# Shaping a minibinder for a Malassezia thioesterase domain-containing protein

This site on a thioesterase domain-containing protein from Malassezia posed a problem of mixed chemistry. A helix and its neighboring loops placed aromatic and aliphatic side chains beside acidic ones, so a binder had to cover greasy surface without stranding charged groups away from water.

Target sequence: MPVQLLTVDDAAAWARSVVQDTVQSPEGWSHLCLKDSQCELTYAARNGVVAGSGEKAATERPSRALQTEMRFRMQVQPTMTNQFGTVHGGCLATIIDTLSSILIPLHSSAEAGQPWTSFGVSQTLTVHYLAPTRVHTWIEVVVKSMSVGKTVALLDTEVYELEGDKNSNRKIRTAASTHSKIDVSSRMPKL

Starting binder, 65 residues: SDEEIRQELIRLTEELAENGELREFARKAGLEFDSSMDAISYLYRALGNPAAAQKQIKRIRKFME

Co-folded model of the target and the binder:
Amino acid sequence: MPVQLLTVDDAAAWARSVVQDTVQSPEGWSHLCLKDSQCELTYAARNGVVAGSGEKAATERPSRALQTEMRFRMQVQPTMTNQFGTVHGGCLATIIDTLSSILIPLHSSAEAGQPWTSFGVSQTLTVHYLAPTRVHTWIEVVVKSMSVGKTVALLDTEVYELEGDKNSNRKIRTAASTHSKIDVSSRMPKL
Amino acid sequence: SDEEIRQELIRLTEELAENGELREFARKAGLEFDSSMDAISYLYRALGNPAAAQKQIKRIRKFME
């Protein structure tokens, strides 16, 4: 029988739970960088099927050709910034590391022995800081798959500062990143 | 039904996440993870097996008592 990926809706629900846990957990480095940010998953899609669109669950197989995307919006808090009121580069890198990893559910299966049932561990993270991102502004983080194979996931992220509130369509790109991850699903506890 | 089991596990997992309780849940259940993100992954993997999902539902309910 062919391996089936989670539906886009189930993957999005998983991703939303990870965002909520990260913001709400009293522990962890990612929490410190995302606390009070109101971070939300605002968009998730796989091969043109958008979470929440009303399309019935599509079954798909694992493939490096899958085109997946997630978008997040969050507000920059003072704790994320340097003394000049712009986001610290290390904090932005942590946000990118964390949020880009949340794309993984779109490549995941519930079937035993499959890769990407863990979020993996970072192999490389490169961040290009293109413009300052200011305190209290809203940002959009856009994550896309570049290639997700059985062992390595290569993820592309762009960060935008919104020119208005969280619903603004006008935005300026402030960072770009690539992130490679290694699957470690074999280390997951048995069910 | 199997769909009702799936939806209940999703709901309970979301509640643990909203309350920031996933690490404590995992610790009390004797589960070890590299990260709290993987604790959520573990619970969502159970969606593929109704018996596994029911087991996790029972664990979460006991934790919440």
């Amino acid at each position: 029988m062919p391996v089936q990926l989670l539906t886009v809706d189930d993957a999005a629900a998983w991703a939303r739970s990870v965002v909520q846990d990260t913001v709400q957990s009293p522990e962890g480095w990612s929490h410190l960088c995302l606390k009070d940010s109101q971070c939300e998953l605002t968009y998730a899609a796989r091969n043109g099927v958008v979470a929440g669109s009303g399309e019935k669950a599509a079954t798909e197989r694992p493939s490096r050709a899958l085109q997946t995307e997630m978008r997040f919006r969050m507000q920059v808090q003072p704790t994320m910034t340097n003394q000049f009121g712009t986001v610290h580069g290390g904090c932005l890198a942590t946000i990118i590391d964390t949020l880009s990893s949340i794309l993984i559910p779109l490549h995941s299966s519930a079937e035993a022995g499959q890769p990407w049932t863990s979020f993996g561990v970072s192999q490389t993270l490169t961040v290009h800081y293109l413009a300052p991102t200011r305190v209290h502004t809203w940002i959009e983080v856009v994550v896309k798959s570049m290639s997700v194979g059985k062992t390595v996931a290569l993820l592309d992220t762009e960060v935008y500062e919104l020119e208005g509130d969280k619903n603004s369509n006008r935005k300026i790109r402030t960072a770009a990143s690539t992130h490679s991850k290694i699957d470690v699903s074999s280390r997951m506890p048995k069910l | 039904s199997d769909e009702e089991i799936r939806q209940e596990l999703i709901r309970l997992t979301e509640e643990l996440a909203e309350n920031g309780e996933l690490r404590e849940f995992a610790r009390k259940a004797g589960l070890e993870f590299d990260s709290s993100m993987d604790a959520i992954s573990y619970l969502y993997r159970a969606l593929g097996n109704p018996a596994a999902a029911q087991k996790q539902i029972k664990r979460i309910r006991k934790f919440m008592e």

All structures and changes in binding described here came from computation, not measurement. The starting binder met the target mainly through helix 3, with further contacts from helices 1, 2 and 4 and a loop. Each mutant was made from the best design so far and compared with it.

Mutant 1. T13W/F33Y changed a helix 1 threonine with no steady target contact and a loop phenylalanine that lay against target M188 and P189. The mutant ranked lower. Y33 kept those partners, and W13 met target W14 and hydrogen-bonded to target S17, but binder D38 lost contacts with target S118, F119 and M188. Accommodating the larger side chains may have disturbed helix 3.

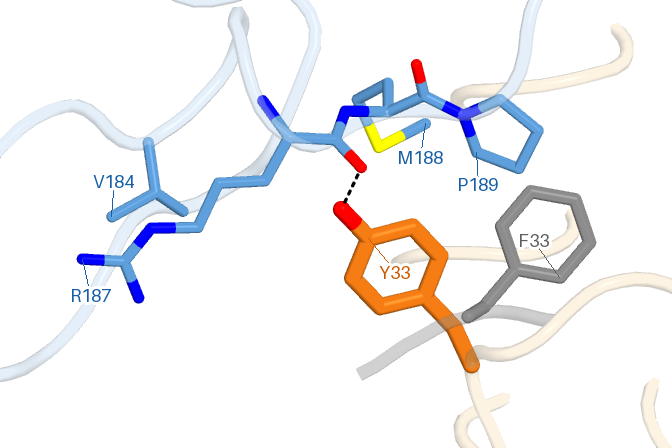
Binder F33Y, with the old side chain in gray, the new one in orange, and target V184, R187, M188 and P189 in blue. Throughout, dashed lines are the polar contacts of just the one model drawn; the text follows the consensus of the predictions, so the two can differ.

Mutant 2. D34F/S36K/Y44M replaced a loop aspartate salt-bridged to target R187 and two helix 3 residues: a serine hydrogen-bonded to target D21 and a tyrosine resting on target A13 and W14. Predicted affinity decreased. F34 only grazed target R187, K36 bonded to the backbone of target E27, and M44 touched target L6, W14 and S108. These contacts probably did not repay the lost polar pairings and aromatic ring.

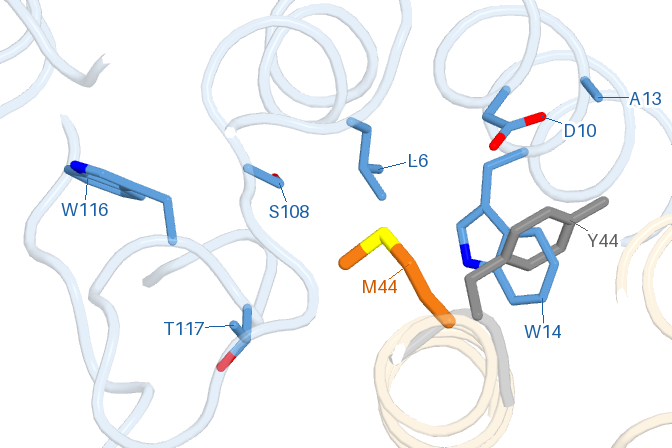
Binder Y44M among target L6, A13, W14 and S108.

Mutant 3. A17N/S36K/Y44Q altered the helix 1 alanine lying against target S17 and D21, along with the serine at target D21 and the tyrosine at target A13 and W14. It ranked far lower. The binder could not be placed reliably, leaving its contacts unknown. A polar glutamine may have been poor cover for the target's tryptophan, though its effect was not isolated.

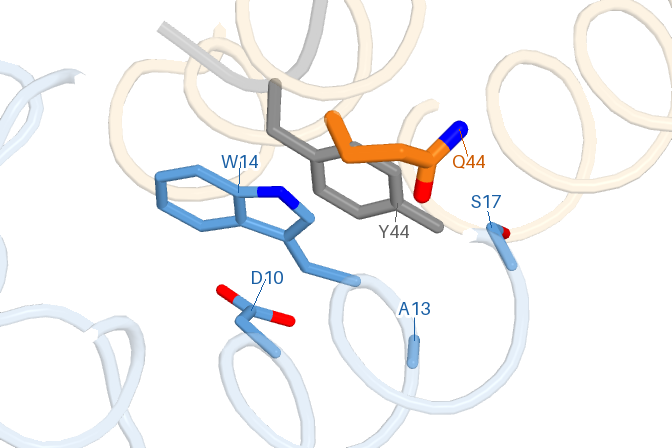
Binder Y44Q with target D10, A13, W14 and S17.

Mutant 4. In M37L/Y44G, both replacements fell on helix 3, where methionine had touched target V18 and F119 and tyrosine had covered target A13 and W14. Predicted affinity decreased sharply, and no dependable arrangement of the complex emerged. Glycine removes side-chain packing and tends to destabilize helices, making it a plausible cause, but the branched leucine could also have contributed.

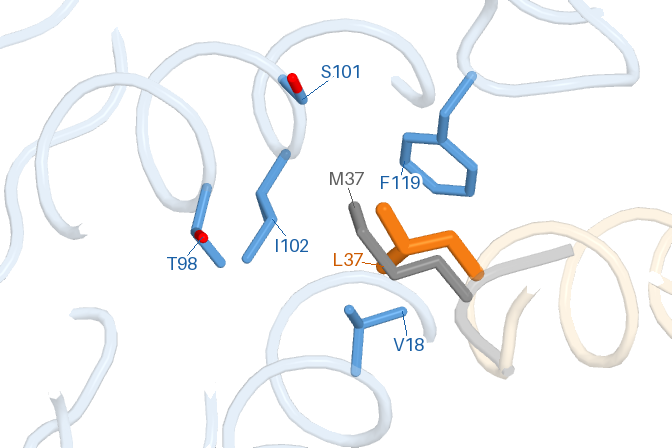
Binder M37L with target V18, T98, I102 and F119.

Mutant 5. E14R/S41T changed a helix 1 glutamate that skimmed target A13 and S17, and a helix 3 serine that sat against target W14 and F119 while bonding to the backbone of target T117. This design ranked lower. R14 remained peripheral. T41 hydrogen-bonded to target W14 instead and added packing against target T117 and M188. Its extra methyl group may have fitted awkwardly, although the charge reversal could also have mattered.

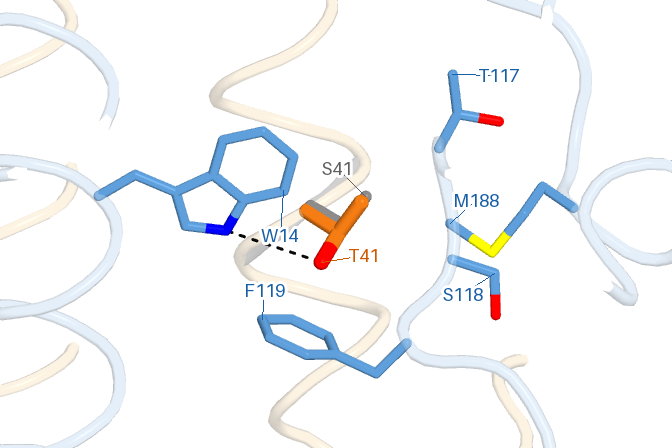
Binder S41T beside target W14, T117, F119 and M188.

Mutant 6. R6H/S41V/R45I replaced the same serine and two arginines. On helix 1, R6 had paired with target D10; on helix 3, R45 had touched target T117 and L191 and bonded to the backbone of target P189. Predicted affinity decreased. H6 hydrogen-bonded to target D10, V41 nestled among target residues including W14 and F119, and I45 met target A110 and T117. Losing the salt bridge and backbone bonds probably outweighed the new packing.

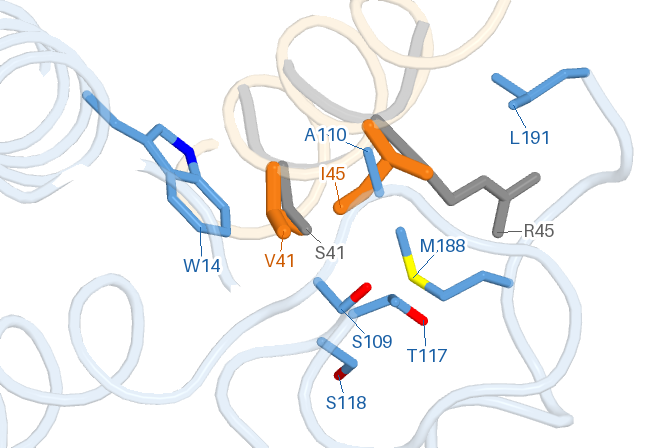
Binder S41V/R45I with target W14, A110, T117, M188 and L191.

Mutant 7. S36L/R45D exchanged the serine bonded to target D21 and the arginine that reached target T117, P189 and L191. The result ranked far lower, with no trustworthy placement on the target. Neither new side chain normally donates a hydrogen bond, so the target's D21 carboxylate and P189 carbonyl may both have gone without partners.

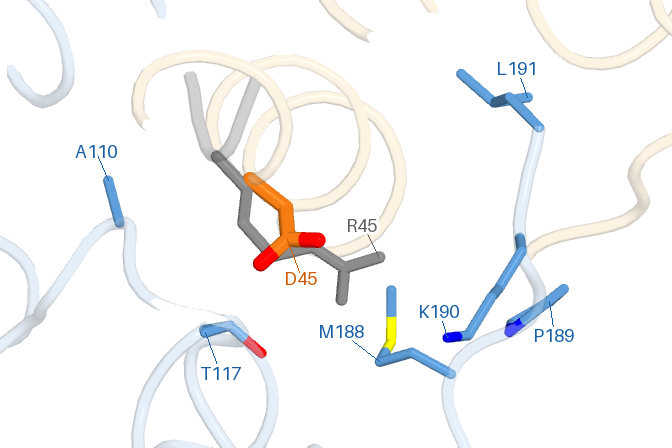
Binder R45D with target T117, M188, P189 and L191.

Mutant 8. R6N/R23M/D38P replaced arginines on helices 1 and 2, salt-bridged to target D10 and E27 respectively, and a helix 3 aspartate bonded to target S118 and the F119 backbone. Predicted affinity decreased. N6 had no lasting contact, M23 hardly reached target E27, and P38 retained only packing against target M188. The loss of polar links was a likely reason, perhaps compounded by proline's constraint on the backbone.

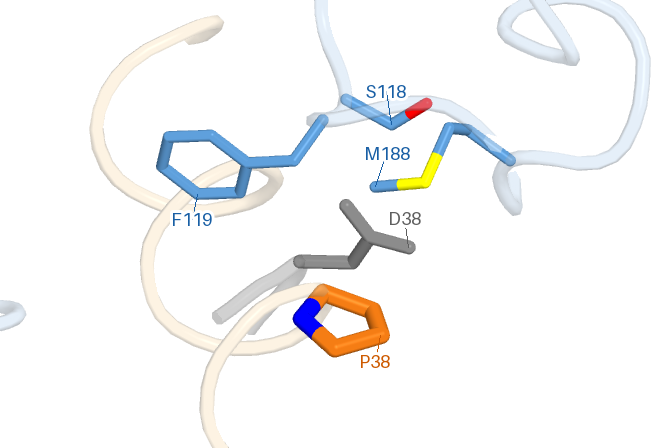
Binder D38P near target S118, F119 and M188.

Mutant 9. A17S/Y44F added a hydroxyl to the alanine facing target S17 and D21 and removed one from the tyrosine facing target A13 and W14. The ranking was essentially unchanged, and the starting design was kept. Both residues held their packing partners, and binder S17 also bonded to the backbone of target S17. The tyrosine hydroxyl appeared dispensable, although opposing effects could have cancelled.

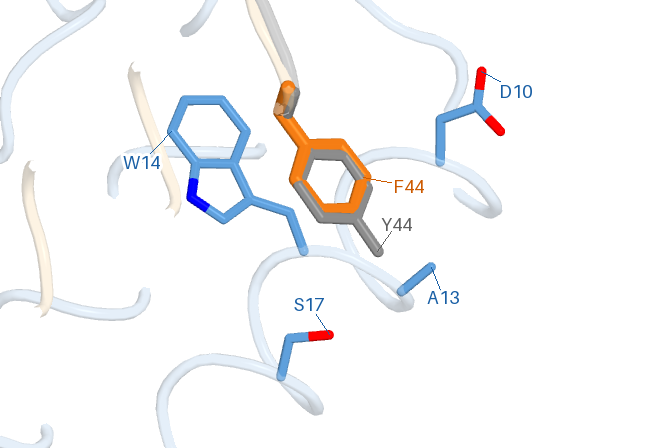
Binder Y44F alongside target D10, A13, W14 and S17.

Mutant 10. S41V/G48V put valines on helix 3 in place of the serine at target W14, T117 and F119 and a glycine just within reach of target A110. The mutant ranked lower. V48 settled against target A110, while V41 added contact with target M188 but lacked the bond to target T117. Binder I40 also left target D21. As in mutants 5 and 6, branching at position 41 may have been unfavorable.

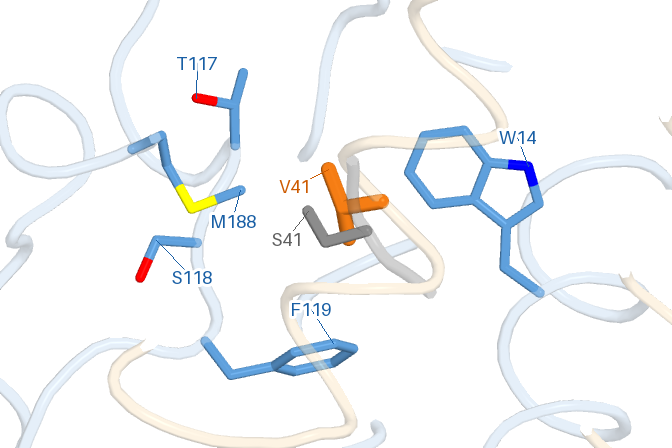
Binder S41V among target W14, T117, F119 and M188.

Mutant 11. A17Y/G48I enlarged the alanine against target S17 and D21 and the glycine near target A110. A large decrease in predicted affinity followed. The modelled complex was too uncertain for its contacts to be read, but bulk at either position could have kept the binder from seating closely.

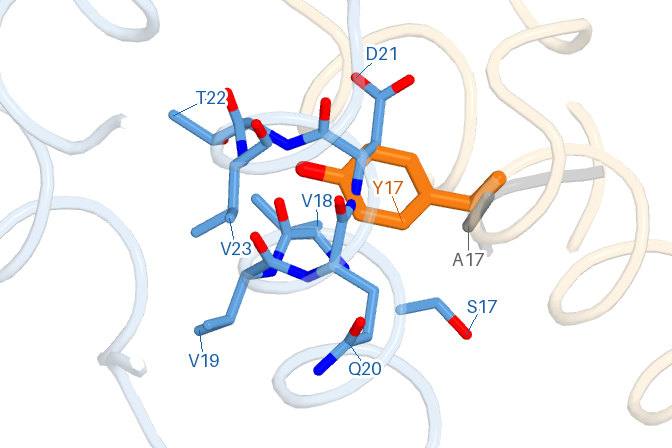
Binder A17Y, laid onto the earlier design's pose, with target S17, Q20 and D21.

Mutant 12. A17V/R45K changed that same alanine and the arginine contacting target T117, L191 and the P189 backbone. It ranked lower. V17 touched target Q20 and D21 and bonded through its backbone to target Q24. K45 lay against target A110, T117 and L191 without the P189 bond. Positive charge alone may not have substituted for arginine's reach and geometry, or valine may have crowded the target helix.

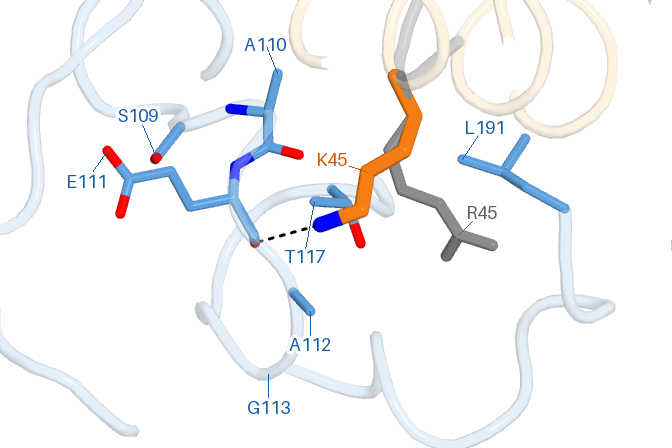
Binder R45K with target A110, E111, T117 and L191.

Mutant 13. S36R/I40F/Y44F altered three helix 3 residues: the serine bonded to target D21, an isoleucine spanning target W14, S17, V18 and D21, and the tyrosine on target A13 and W14. Predicted affinity increased, and this became the best design so far. R36 formed a salt bridge with target D21 and a hydrogen bond with target T22. F40 kept the isoleucine's partners, while F44 lay among target L6, W14, S108, S109, A110 and T117. Binder Q7 and I10 also engaged target D10, though binder D38 left target S118. Charge pairing beside broader aromatic packing probably helped, but no single replacement could be credited.

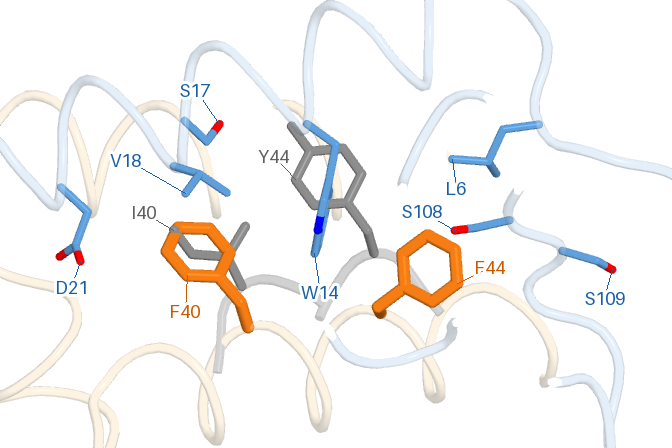
Binder I40F/Y44F with target L6, W14, V18, D21 and S108.

Mutant 14. On this new background, R36H/R45I/L47Y replaced the arginine at target D21 and T22, the arginine at target T117, M188 and P189, and a helix 3 leucine on target W14. The design ranked lower. The binder shifted, leaving H36 without a steady partner, I45 against target W14, A110 and T117, and Y47 against target D10. Losing both arginines' polar anchors may have allowed it to slide.

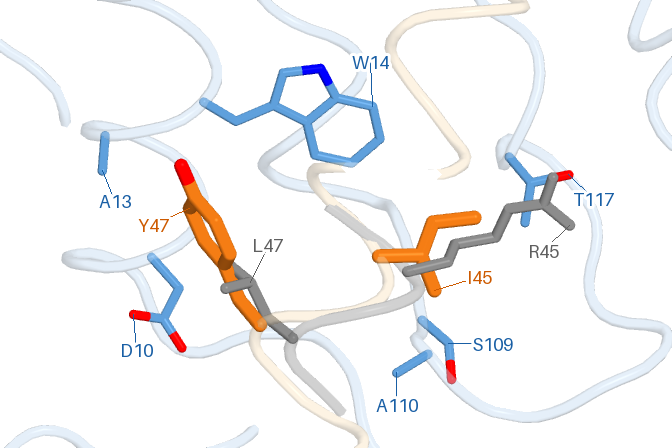
Binder R45I/L47Y, with the old binder laid onto the new pose, near target D10, W14, A110 and T117.

Mutant 15. L22Y/L47F placed rings where a helix 2 leucine had touched target D21 and a helix 3 leucine had touched target W14. Predicted affinity decreased greatly. Y22 bonded to target D21 through its backbone, F47 made no consistent contact, and binder Q7 and I10 parted from target D10. The rings may have been unable to fit where the leucines had.

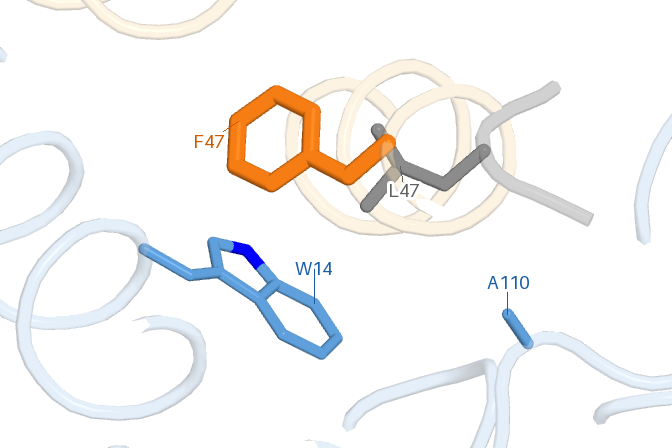
Binder L47F with target W14 and A110.

Mutant 16. R36F/A46G replaced the arginine paired with target D21 and T22 and a helix 3 alanine that brushed target L191. This mutant ranked far lower. F36 scarcely met the arginine's partners, G46 had no stable contact, and binder R23 lost its salt bridge to target E27. Weaker pairing with the target's acids and a more flexible helix were both plausible causes.

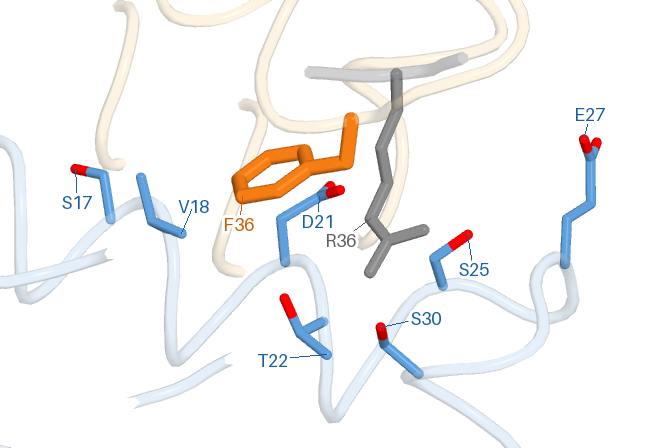
Binder R36F near target D21, T22, S25 and E27.

Mutant 17. E18K/D38E reversed a helix 1 charge at the fringe of target Q20 and Q24 and lengthened an aspartate that now only skimmed target M188. The mutant ranked higher, and both replacements were carried forward. E38 rested against target M188, while K18 stayed marginal. These contacts explained little, although lysine might have suited the acidic surface at a distance.

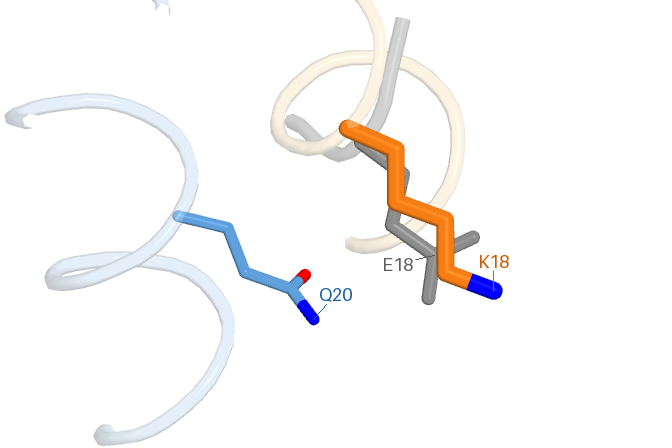
Binder E18K beside target Q20.

Mutant 18. T13V/A17S changed two helix 1 residues, the threonine that by now touched target W14 and the alanine on target S17 and D21. Predicted affinity increased, and both were kept. V13 stayed on target W14, binder S17 added a bond to the backbone of target S17, and binder R36 switched its hydrogen bond from target T22 to the backbone of target E27. Valine probably offered the tryptophan a better nonpolar neighbor. The serine's share was uncertain, since its bond had also formed in mutant 9 without a net gain.

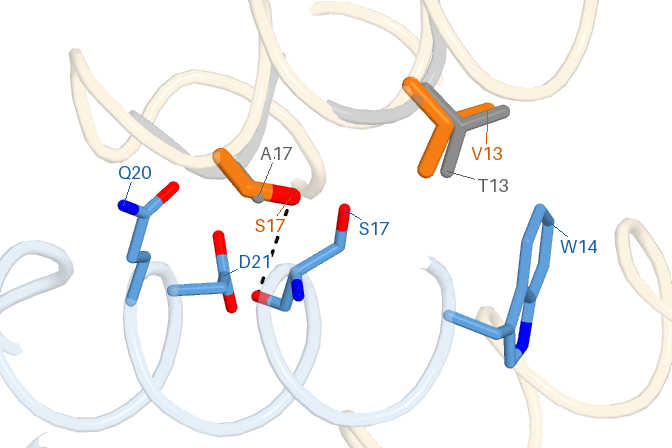
Binder T13V/A17S with target W14, S17, Q20 and D21.

Mutant 18 was the best design overall. It carried T13V/A17S/E18K/S36R/D38E/I40F/Y44F, ranked far higher than the start, and had a confidently predicted interface.

Final sequence: SDEEIRQELIRLVEELSKNGELREFARKAGLEFDSRMEAFSYLFRALGNPAAAQKQIKRIRKFME

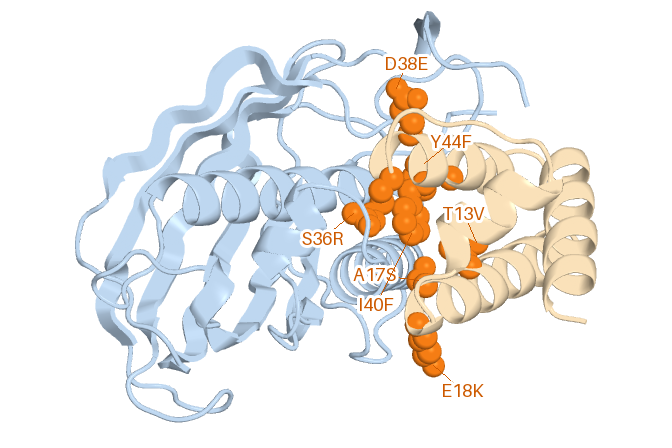
The whole final complex, with the target in pale blue, the binder in pale orange, and side chains that differ from the start as orange spheres.

The predictions favored a binder that surrounded target W14 with nonpolar side chains: I10 and V13 from helix 1, and F40, L43, F44 and L47 from helix 3. Binder M37 and F40 extended this cover to target V18 and F119, while binder F44 reached the target loop around S108 and A110.

Around that core, they favored arginines at binder positions 23, 36 and 45, facing target E27, D21 and the P189 backbone respectively. Small side chains suited the close approaches, with alanine or serine at binder position 17 and serine at 41. Binder K18 and E38 were favored as a pair.

The lower-ranked designs suggested avoiding bulk at binder position 17, branching at 41, nonaromatic residues at 44, rings at 47, new glycines in helix 3, and loss of those three arginines. Because every mutant combined replacements, these preferences remained inferences from patterns across the predictions.